Scientist: The surface this nanobody covers on human T cell receptor beta variable 6-1 is a sheet face bearing tyrosines and leucines, bordered by a loop with acidic side chains.

The target sequence is: GVTQTPKFQVLKTGQSMTLQCAQDMNHNSMYWYRQDPGMGLRLIYYSASEGTTDKGEVPNGYNVSRLNKREFSLRLESAAPSQTSVYFCASSE

The starting nanobody is: QLQLVESGGGLVQAGGSMRLSCAASRNIIGMSMGWHRQAPGKQRELVAKIVGIMIFSADSVKGRFTISRDNTKNTVYLQMNSLKVEDTAVYYCAAIWFGDGEEYWGQGTQVTVSS

Predicted structure:
């Protein structure tokens, strides 16, 4: 399955944070989304395969790292109020 | 430049079905694709979208509307079942380009659901 941490976090404006995602399905592709009322799901960044990353719809204010085949992290270097959201990680073949 | 052309709208009785199509003028890989609607006197609202491998559908249409895409035809579909009078609206196809977030909109297609 896909596991992400932390499940819940409160940040002050300007603080940094990393969201972790891991999958044990040997999938090539991994994705980070945010979900907001009225906006639906929006893709932040994705990794088509180990060793690559690319921007999604709303990459500004975020960075990602494909650490290995299993792990894909999402980093907020300086949290802004507009980044208050529900974040989802997903993977696929 | 990207052009989006909707088709398939028209008049349908409540309880009926209709499929909308959105043809893109070029490859839609690298974009999120979706459908919005605007009823008279109301704000445009998101109906359904495909973003990467994930699909979002608004609560008002879940179980009744299904979005899908055919990348070989550069086309996105909205299958609308169990139509209700409140589904009457102009339906717009929209695309958002990955990277810069540029939005592209079709001209819309009217769907009218009669009782």
């Amino acid at each position: 399955g896909v596991t992400q941490t932390p499940k819940f976090q409160v940040l002050k404006t300007g603080q940094s944070m990393t969201l972790q995602c891991a999958q044990d399905m040997n999938h090539n592709s991994m994705y980070w989304y945010r979900q907001d009322p009225g906006m639906g799901l929006r893709l932040i960044y994705y990794s088509a395969s180990e060793g690559t990353t690319d921007k999604g719809e709303v990459p500004n204010g975020y960075n990602v790292s494909r650490l290995n085949k299993r792990e894909f992290s999402l980093r907020l270097e300086s949290a802004a109020p507009s980044q208050t959201s529900v974040y989802f990680c997903a993977s696929s073949e | 430049q990207l052009q989006l052309v909707e088709s398939g709208g028209g008049l349908v009785q409540a309880g009926g079905s209709m499929r909308l199509s959105c043809a893109a003028s070029r490859n839609i890989i690298g974009m999120s694709m979706g459908w919005h609607r605007q009823a008279p006197g109301k704000q445009r609202e998101l109906v359904a979208k495909i973003v990467g491998i994930m699909i979002f559908s608004a609560d008002s249409v879940k179980g009744r509307f299904t979005i899908s895409r055919d990348n070989t035809k550069n086309t996105v579909y909205l299958q609308m079942n169990s139509l209700k009078v409140e589904d009457t609206a102009v339906y717009y196809c929209a695309a958002i380009w990955f990277g810069d977030g540029e939005e592209y909109w079709g001209q819309g297609t009217q769907v009218t659901v009669s009782s």

Colleague: The structures and binding effects here are all computed rather than measured, so they may be mistaken. Numbering runs sequentially along each chain, without an antibody scheme. The binder's CDR2 lies across target Y31, Y33, L41 and L43, while all three CDRs meet around target loop residue E57.

Scientist: Is binder V51→Y, in CDR2, a neutral change as far as binding goes?

Colleague: No, it's predicted to be very detrimental. Valine sits against target Y33, R42 and L43, with its backbone hydrogen-bonded to Y33. The tyrosine design has no reliable pose, perhaps because the ring cannot fit there.

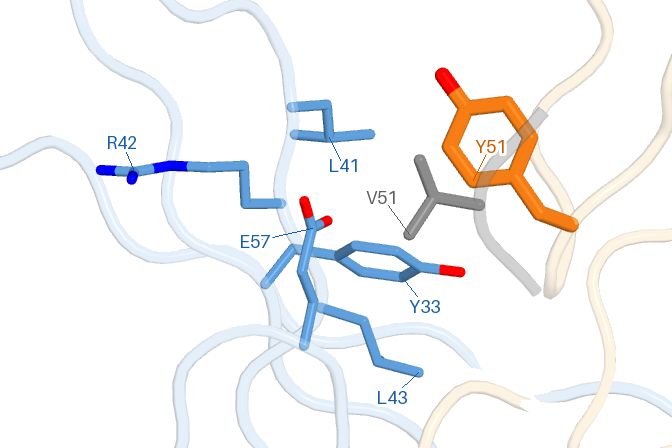
V51→Y near target Y33, L41, R42 and L43, with the old side chain gray, the new one orange and target residues blue. Dashes in these pictures mark polar contacts in a single prediction; some don't hold up in repeat predictions, and the text doesn't count them.

Scientist: Would F56→A, also in CDR2, tighten or loosen the grip on the target?

Colleague: Tighten it, by prediction, so this design becomes the parent for what follows. Phenylalanine rests on target G40, whereas alanine only grazes L41. The salt bridge from binder K49 to target E57 goes, as does the backbone hydrogen bond from binder G99 to target G56, so the contacts don't explain the gain.

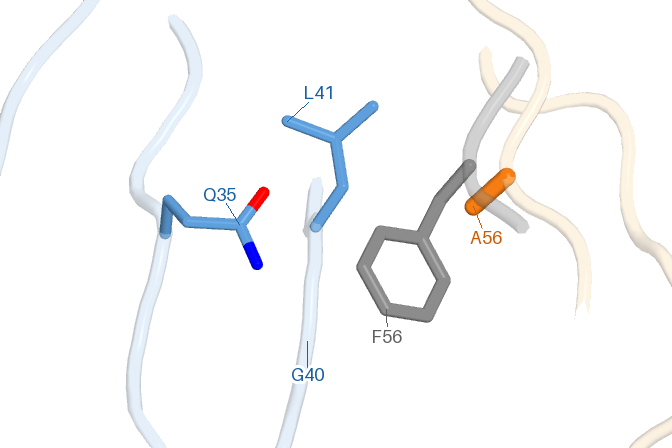
F56→A beside target Q35, G40 and L41.

Scientist: Is binding lower or higher after S57→Y, next door?

Colleague: Neither; predicted binding is essentially the same, and the parent stays. Neither residue makes lasting contact with the target. Binder K49 regains its bridge to target E57, without evident benefit.

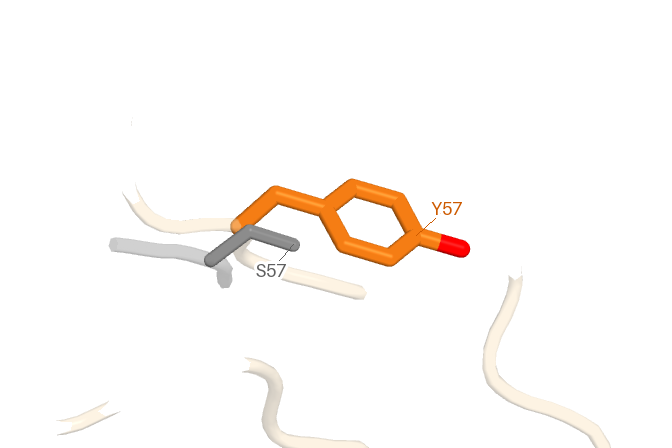
S57→Y, with no target residue close enough to draw.

Scientist: Is G30→R, in CDR1, a neutral substitution?

Colleague: No, it's predicted to be beneficial, and it joins A56 in the parent. Glycine merely brushes target Y46, but arginine reaches target D54 and forms a salt bridge. The bridge from binder K49 to target E57 also returns. A positive charge plausibly suits this acidic loop.

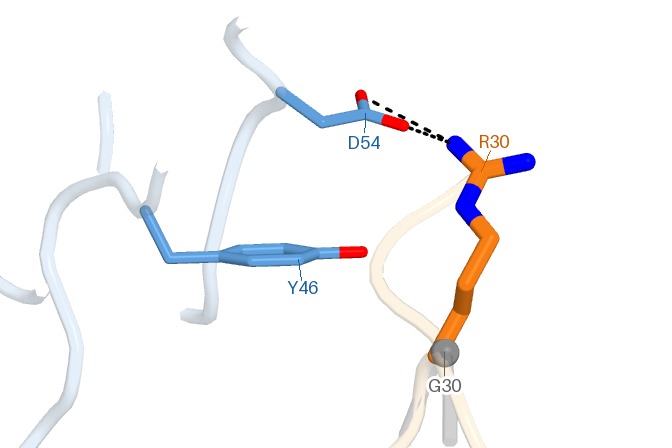
G30→R beside target Y46 and D54.

Scientist: Would R30→L then strengthen or weaken the hold?

Colleague: Weaken it, in the model. Leucine cannot pair with target D54 and only skims Y46. Binder K49 gains contact with target L41, and binder I53 with target A90 and S91, but apparently not enough to compensate.

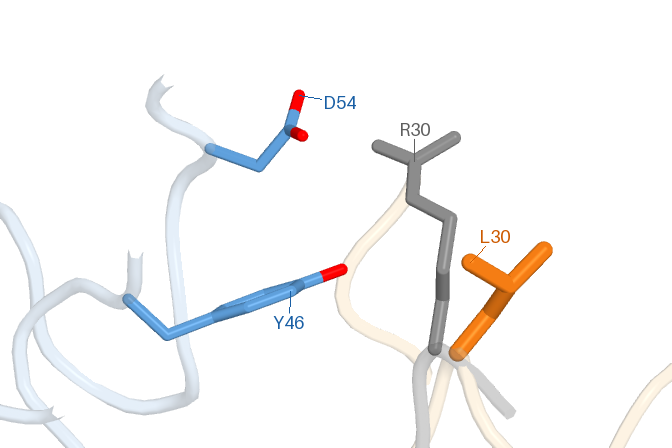
R30→L beside target Y46 and D54.

Scientist: Is affinity lower or higher after S32→D in CDR1?

Colleague: Much lower, as computed. Serine nestles against target E57 and hydrogen-bonds to it, while aspartate puts a negative charge beside that glutamate. Repulsion is the likely cause. E57 also loses its bridge to binder K49 and its contact with binder F98, and binder M54 leaves target F88.

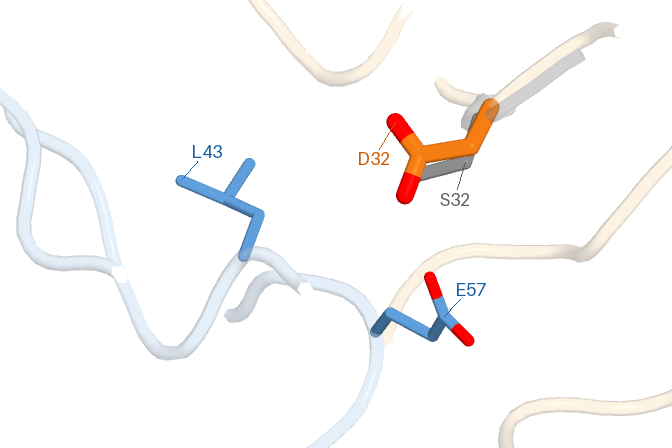
S32→D beside target L43 and E57.

Scientist: Is the conservative I53→L in CDR2 neutral for binding?

Colleague: No, it's expected to be detrimental. Leucine keeps isoleucine's contacts with target Y31 and S92 and the backbone hydrogen bond to Y33, and adds A90 and S91. Those contacts offer no clear reason for the decline.

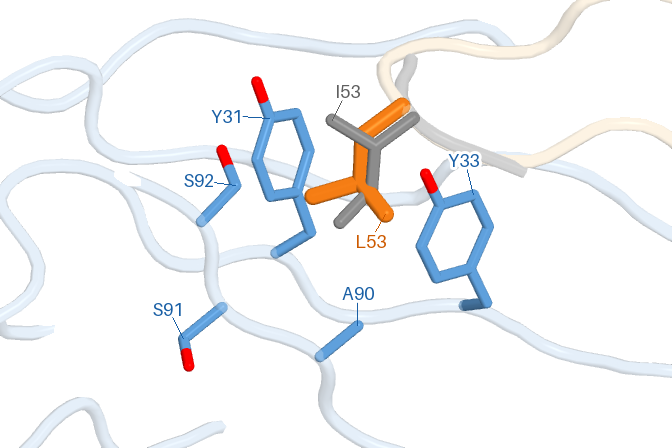
I53→L among target Y31, Y33, A90, S91 and S92.

Scientist: Would M54→D, one residue along, tighten or loosen the grip?

Colleague: Loosen it greatly, the prediction says. Methionine lies against target Y33, L41 and F88. Aspartate still meets the first two and hydrogen-bonds to Y33, but loses F88. Burying a charge in this hydrophobic patch probably costs more than a hydrogen bond repays.

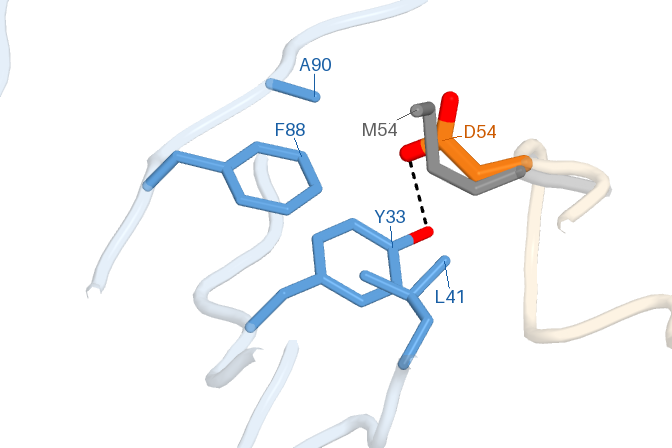
M54→D among target Y33, L41, F88 and A90.

Scientist: Does binding fall or rise with F98→L in CDR3?

Colleague: It's predicted to fall. The ring spans target L43, Y46, G56 and E57, and leucine keeps all but Y46. Losing that aromatic partner seems to outweigh a new contact from binder I53 to target S91 and a backbone hydrogen bond from binder M54 to target Y33.

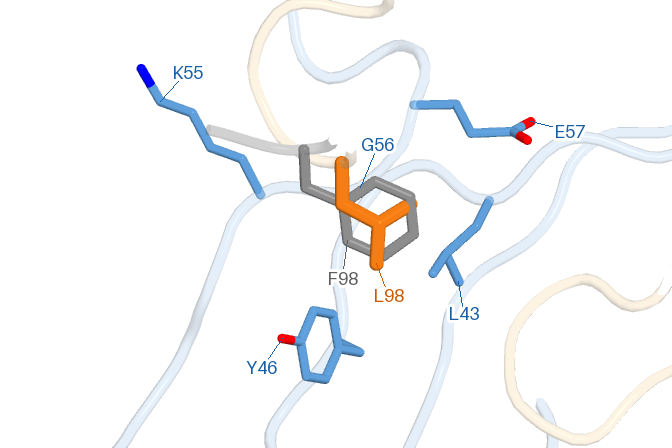
F98→L near target L43, Y46, G56 and E57.

Scientist: Is K49→V, in CDR2, neutral as far as binding goes?

Colleague: No, the modelled effect is severely detrimental. Lysine ties the sheet to the loop, hydrogen-bonding to the backbone of target L41 and pairing with E57. Valine's short, uncharged side chain can do neither, which may be why the design has no dependable placement.

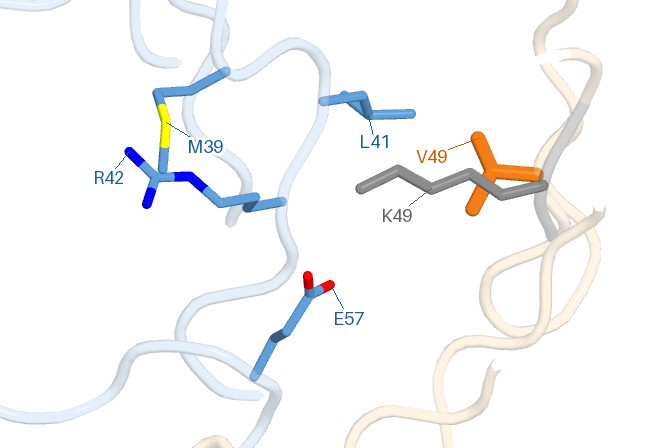
K49→V laid onto the parent's pose, near target M39, L41, R42 and E57.

Scientist: Would R30→K tighten or loosen the binder's grip?

Colleague: Neither, likely; the predictions are about level, so the parent keeps arginine. Lysine only lightly touches target Y46 and D54, without the salt bridge. Binder M54 meanwhile trades its contact with target F88 for a backbone hydrogen bond to Y33. Positive charge near D54 may matter more than an exact pairing.

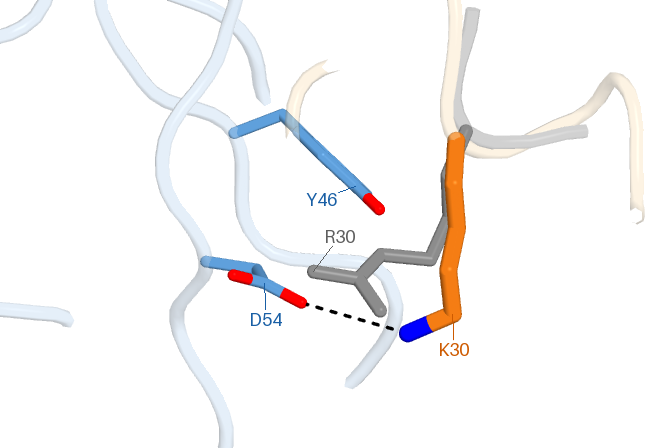
R30→K beside target Y46 and D54.

Scientist: Is binding lower or higher after V51→F in CDR2?

Colleague: Far lower, by prediction. Valine's fit against target Y33, R42 and L43 gives way to an uncertain pose, as with tyrosine. Since phenylalanine has no hydroxyl, ring bulk looks like the shared problem.

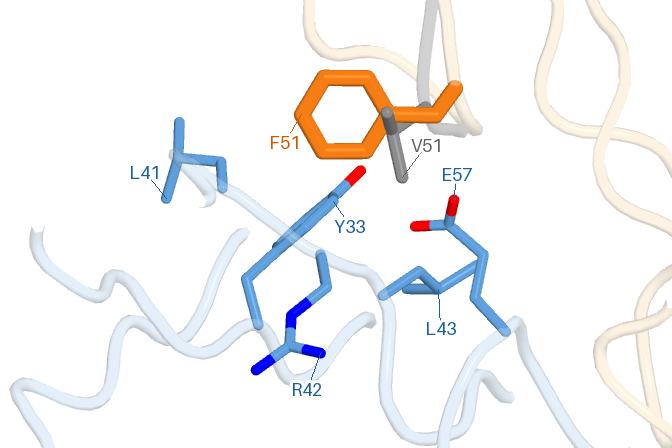
V51→F near target Y33, L41, R42 and L43.

Scientist: Does I53→F in the same loop leave binding unchanged?

Colleague: No, it's predicted to hurt. The ring extends the contacts from target Y31 and S92 to A90 and S91, but the backbone hydrogen bond to Y33 goes, and binder M54 loses target F88. Leucine keeps that bond and also fares worse, so isoleucine's shape may be what suits this spot.

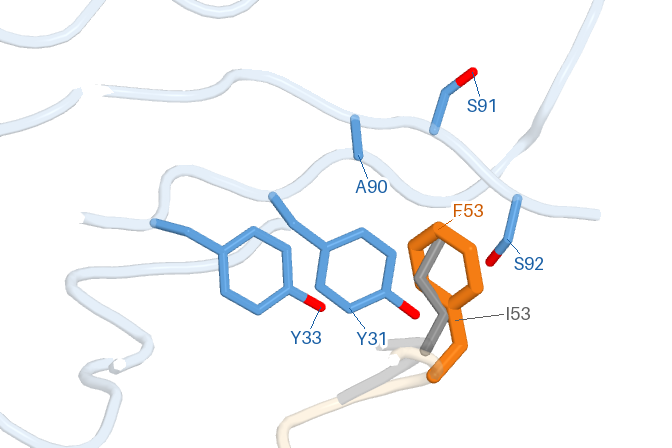
I53→F among target Y31, Y33, A90, S91 and S92.

Scientist: Would R30→M firm up or slacken the binder's hold?

Colleague: Slacken it, as modelled. Methionine is long but uncharged, and it exchanges the bridge to target D54 for a glancing touch on Y46. Binder K49 also loses its bridge to target E57. Length alone seems insufficient.

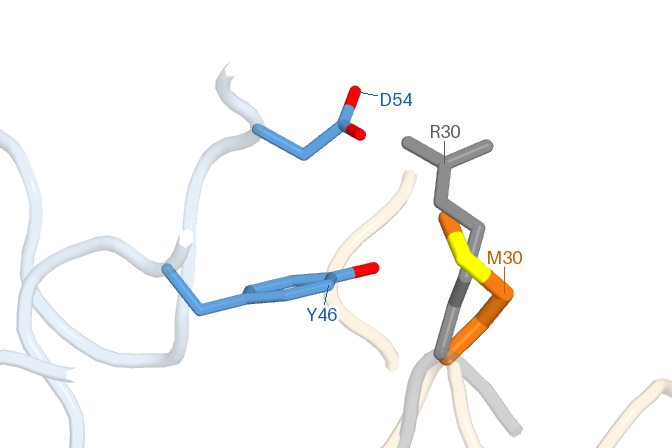
R30→M beside target Y46 and D54.

Scientist: Is affinity lower or higher after W97→E in CDR3?

Colleague: Higher, in the prediction, and this design becomes the parent. Neither tryptophan nor glutamate holds a steady contact with the target, so the interface leaves this gain unexplained.

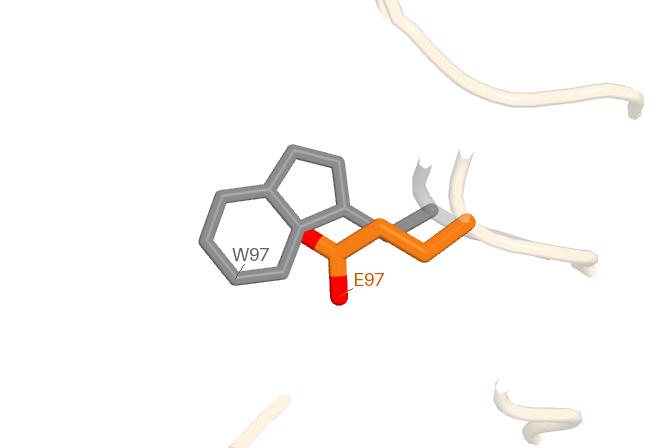
W97→E, with no target residue close enough to draw.

Scientist: On that parent, is R30→I a neutral change?

Colleague: No, it's computed to be detrimental. The bridge to target D54 disappears, and isoleucine finds no consistent partner. As with leucine and methionine, the missing charge is the probable reason.

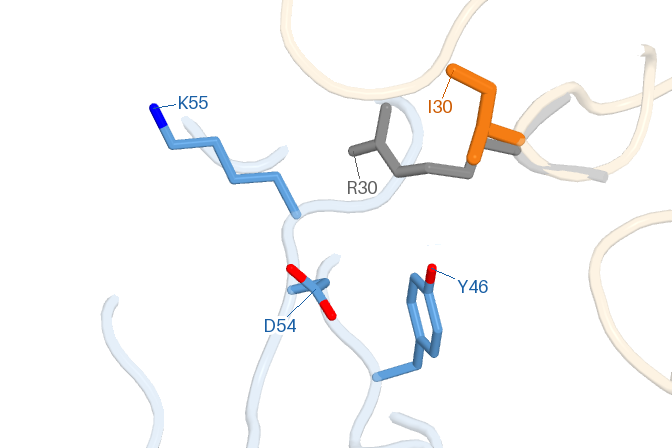
R30→I near target Y46, D54 and K55.

Scientist: Would F98→N in CDR3 tighten or loosen the grip?

Colleague: It's expected to loosen it sharply. The ring that covers target L43, Y46, G56 and E57 is gone, and no convincing pose remains. Small, polar asparagine presumably cannot supply even the partial hydrophobic cover that leucine does.

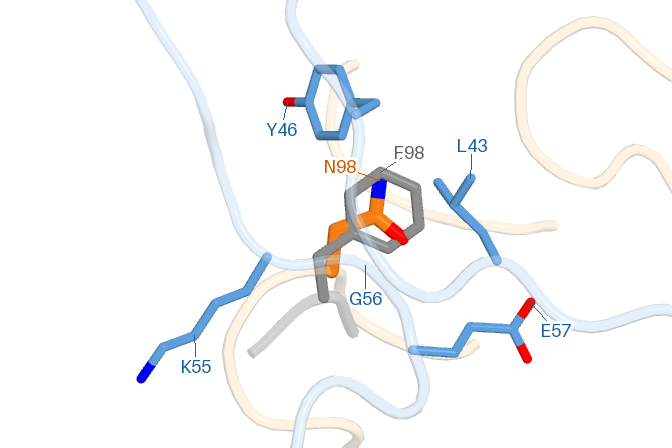
F98→N laid onto the parent's pose, near target L43, Y46, G56 and E57.

Scientist: Which design comes out best overall?

Colleague: The one carrying G30→R + F56→A + W97→E. It is predicted to bind far better than the start, with a confidently modelled interface.

Its sequence is: QLQLVESGGGLVQAGGSMRLSCAASRNIIRMSMGWHRQAPGKQRELVAKIVGIMIASADSVKGRFTISRDNTKNTVYLQMNSLKVEDTAVYYCAAIEFGDGEEYWGQGTQVTVSS

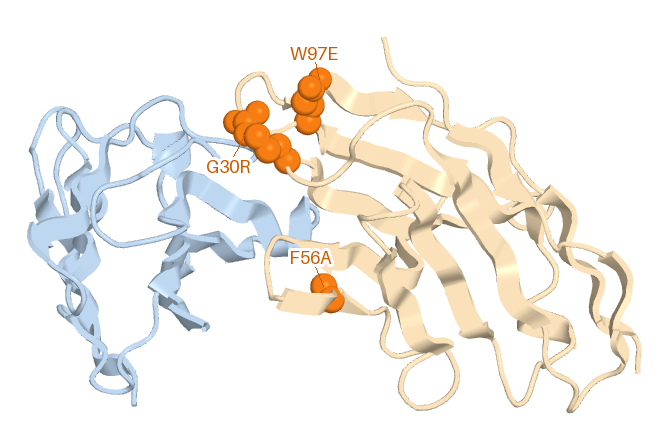
The whole final complex, with the target pale blue, the binder pale orange and the side chains that differ from the start as orange spheres.

Scientist: So what does this target want from a binder?

Colleague: Along the acidic loop, the predictions favor positive charges and hydrogen-bond donors: arginine or lysine at binder position 30 near target D54, and binder S32 and K49 against target E57. On the sheet they favor hydrophobic side chains of particular shapes. That means compact binder V51 by target Y33 and L43, binder I53 by target Y31, binder M54 reaching target F88, and aromatic binder F98 across target L43 and Y46. They also prefer alanine at binder 56 and glutamate at 97 to the starting aromatics, for unclear reasons.

In the binder, they argue against rings at 51, leucine or phenylalanine at 53, aspartate at 32 or 54, hydrophobic replacements for the charges at 30 and 49, and smaller side chains at 98, especially a polar one.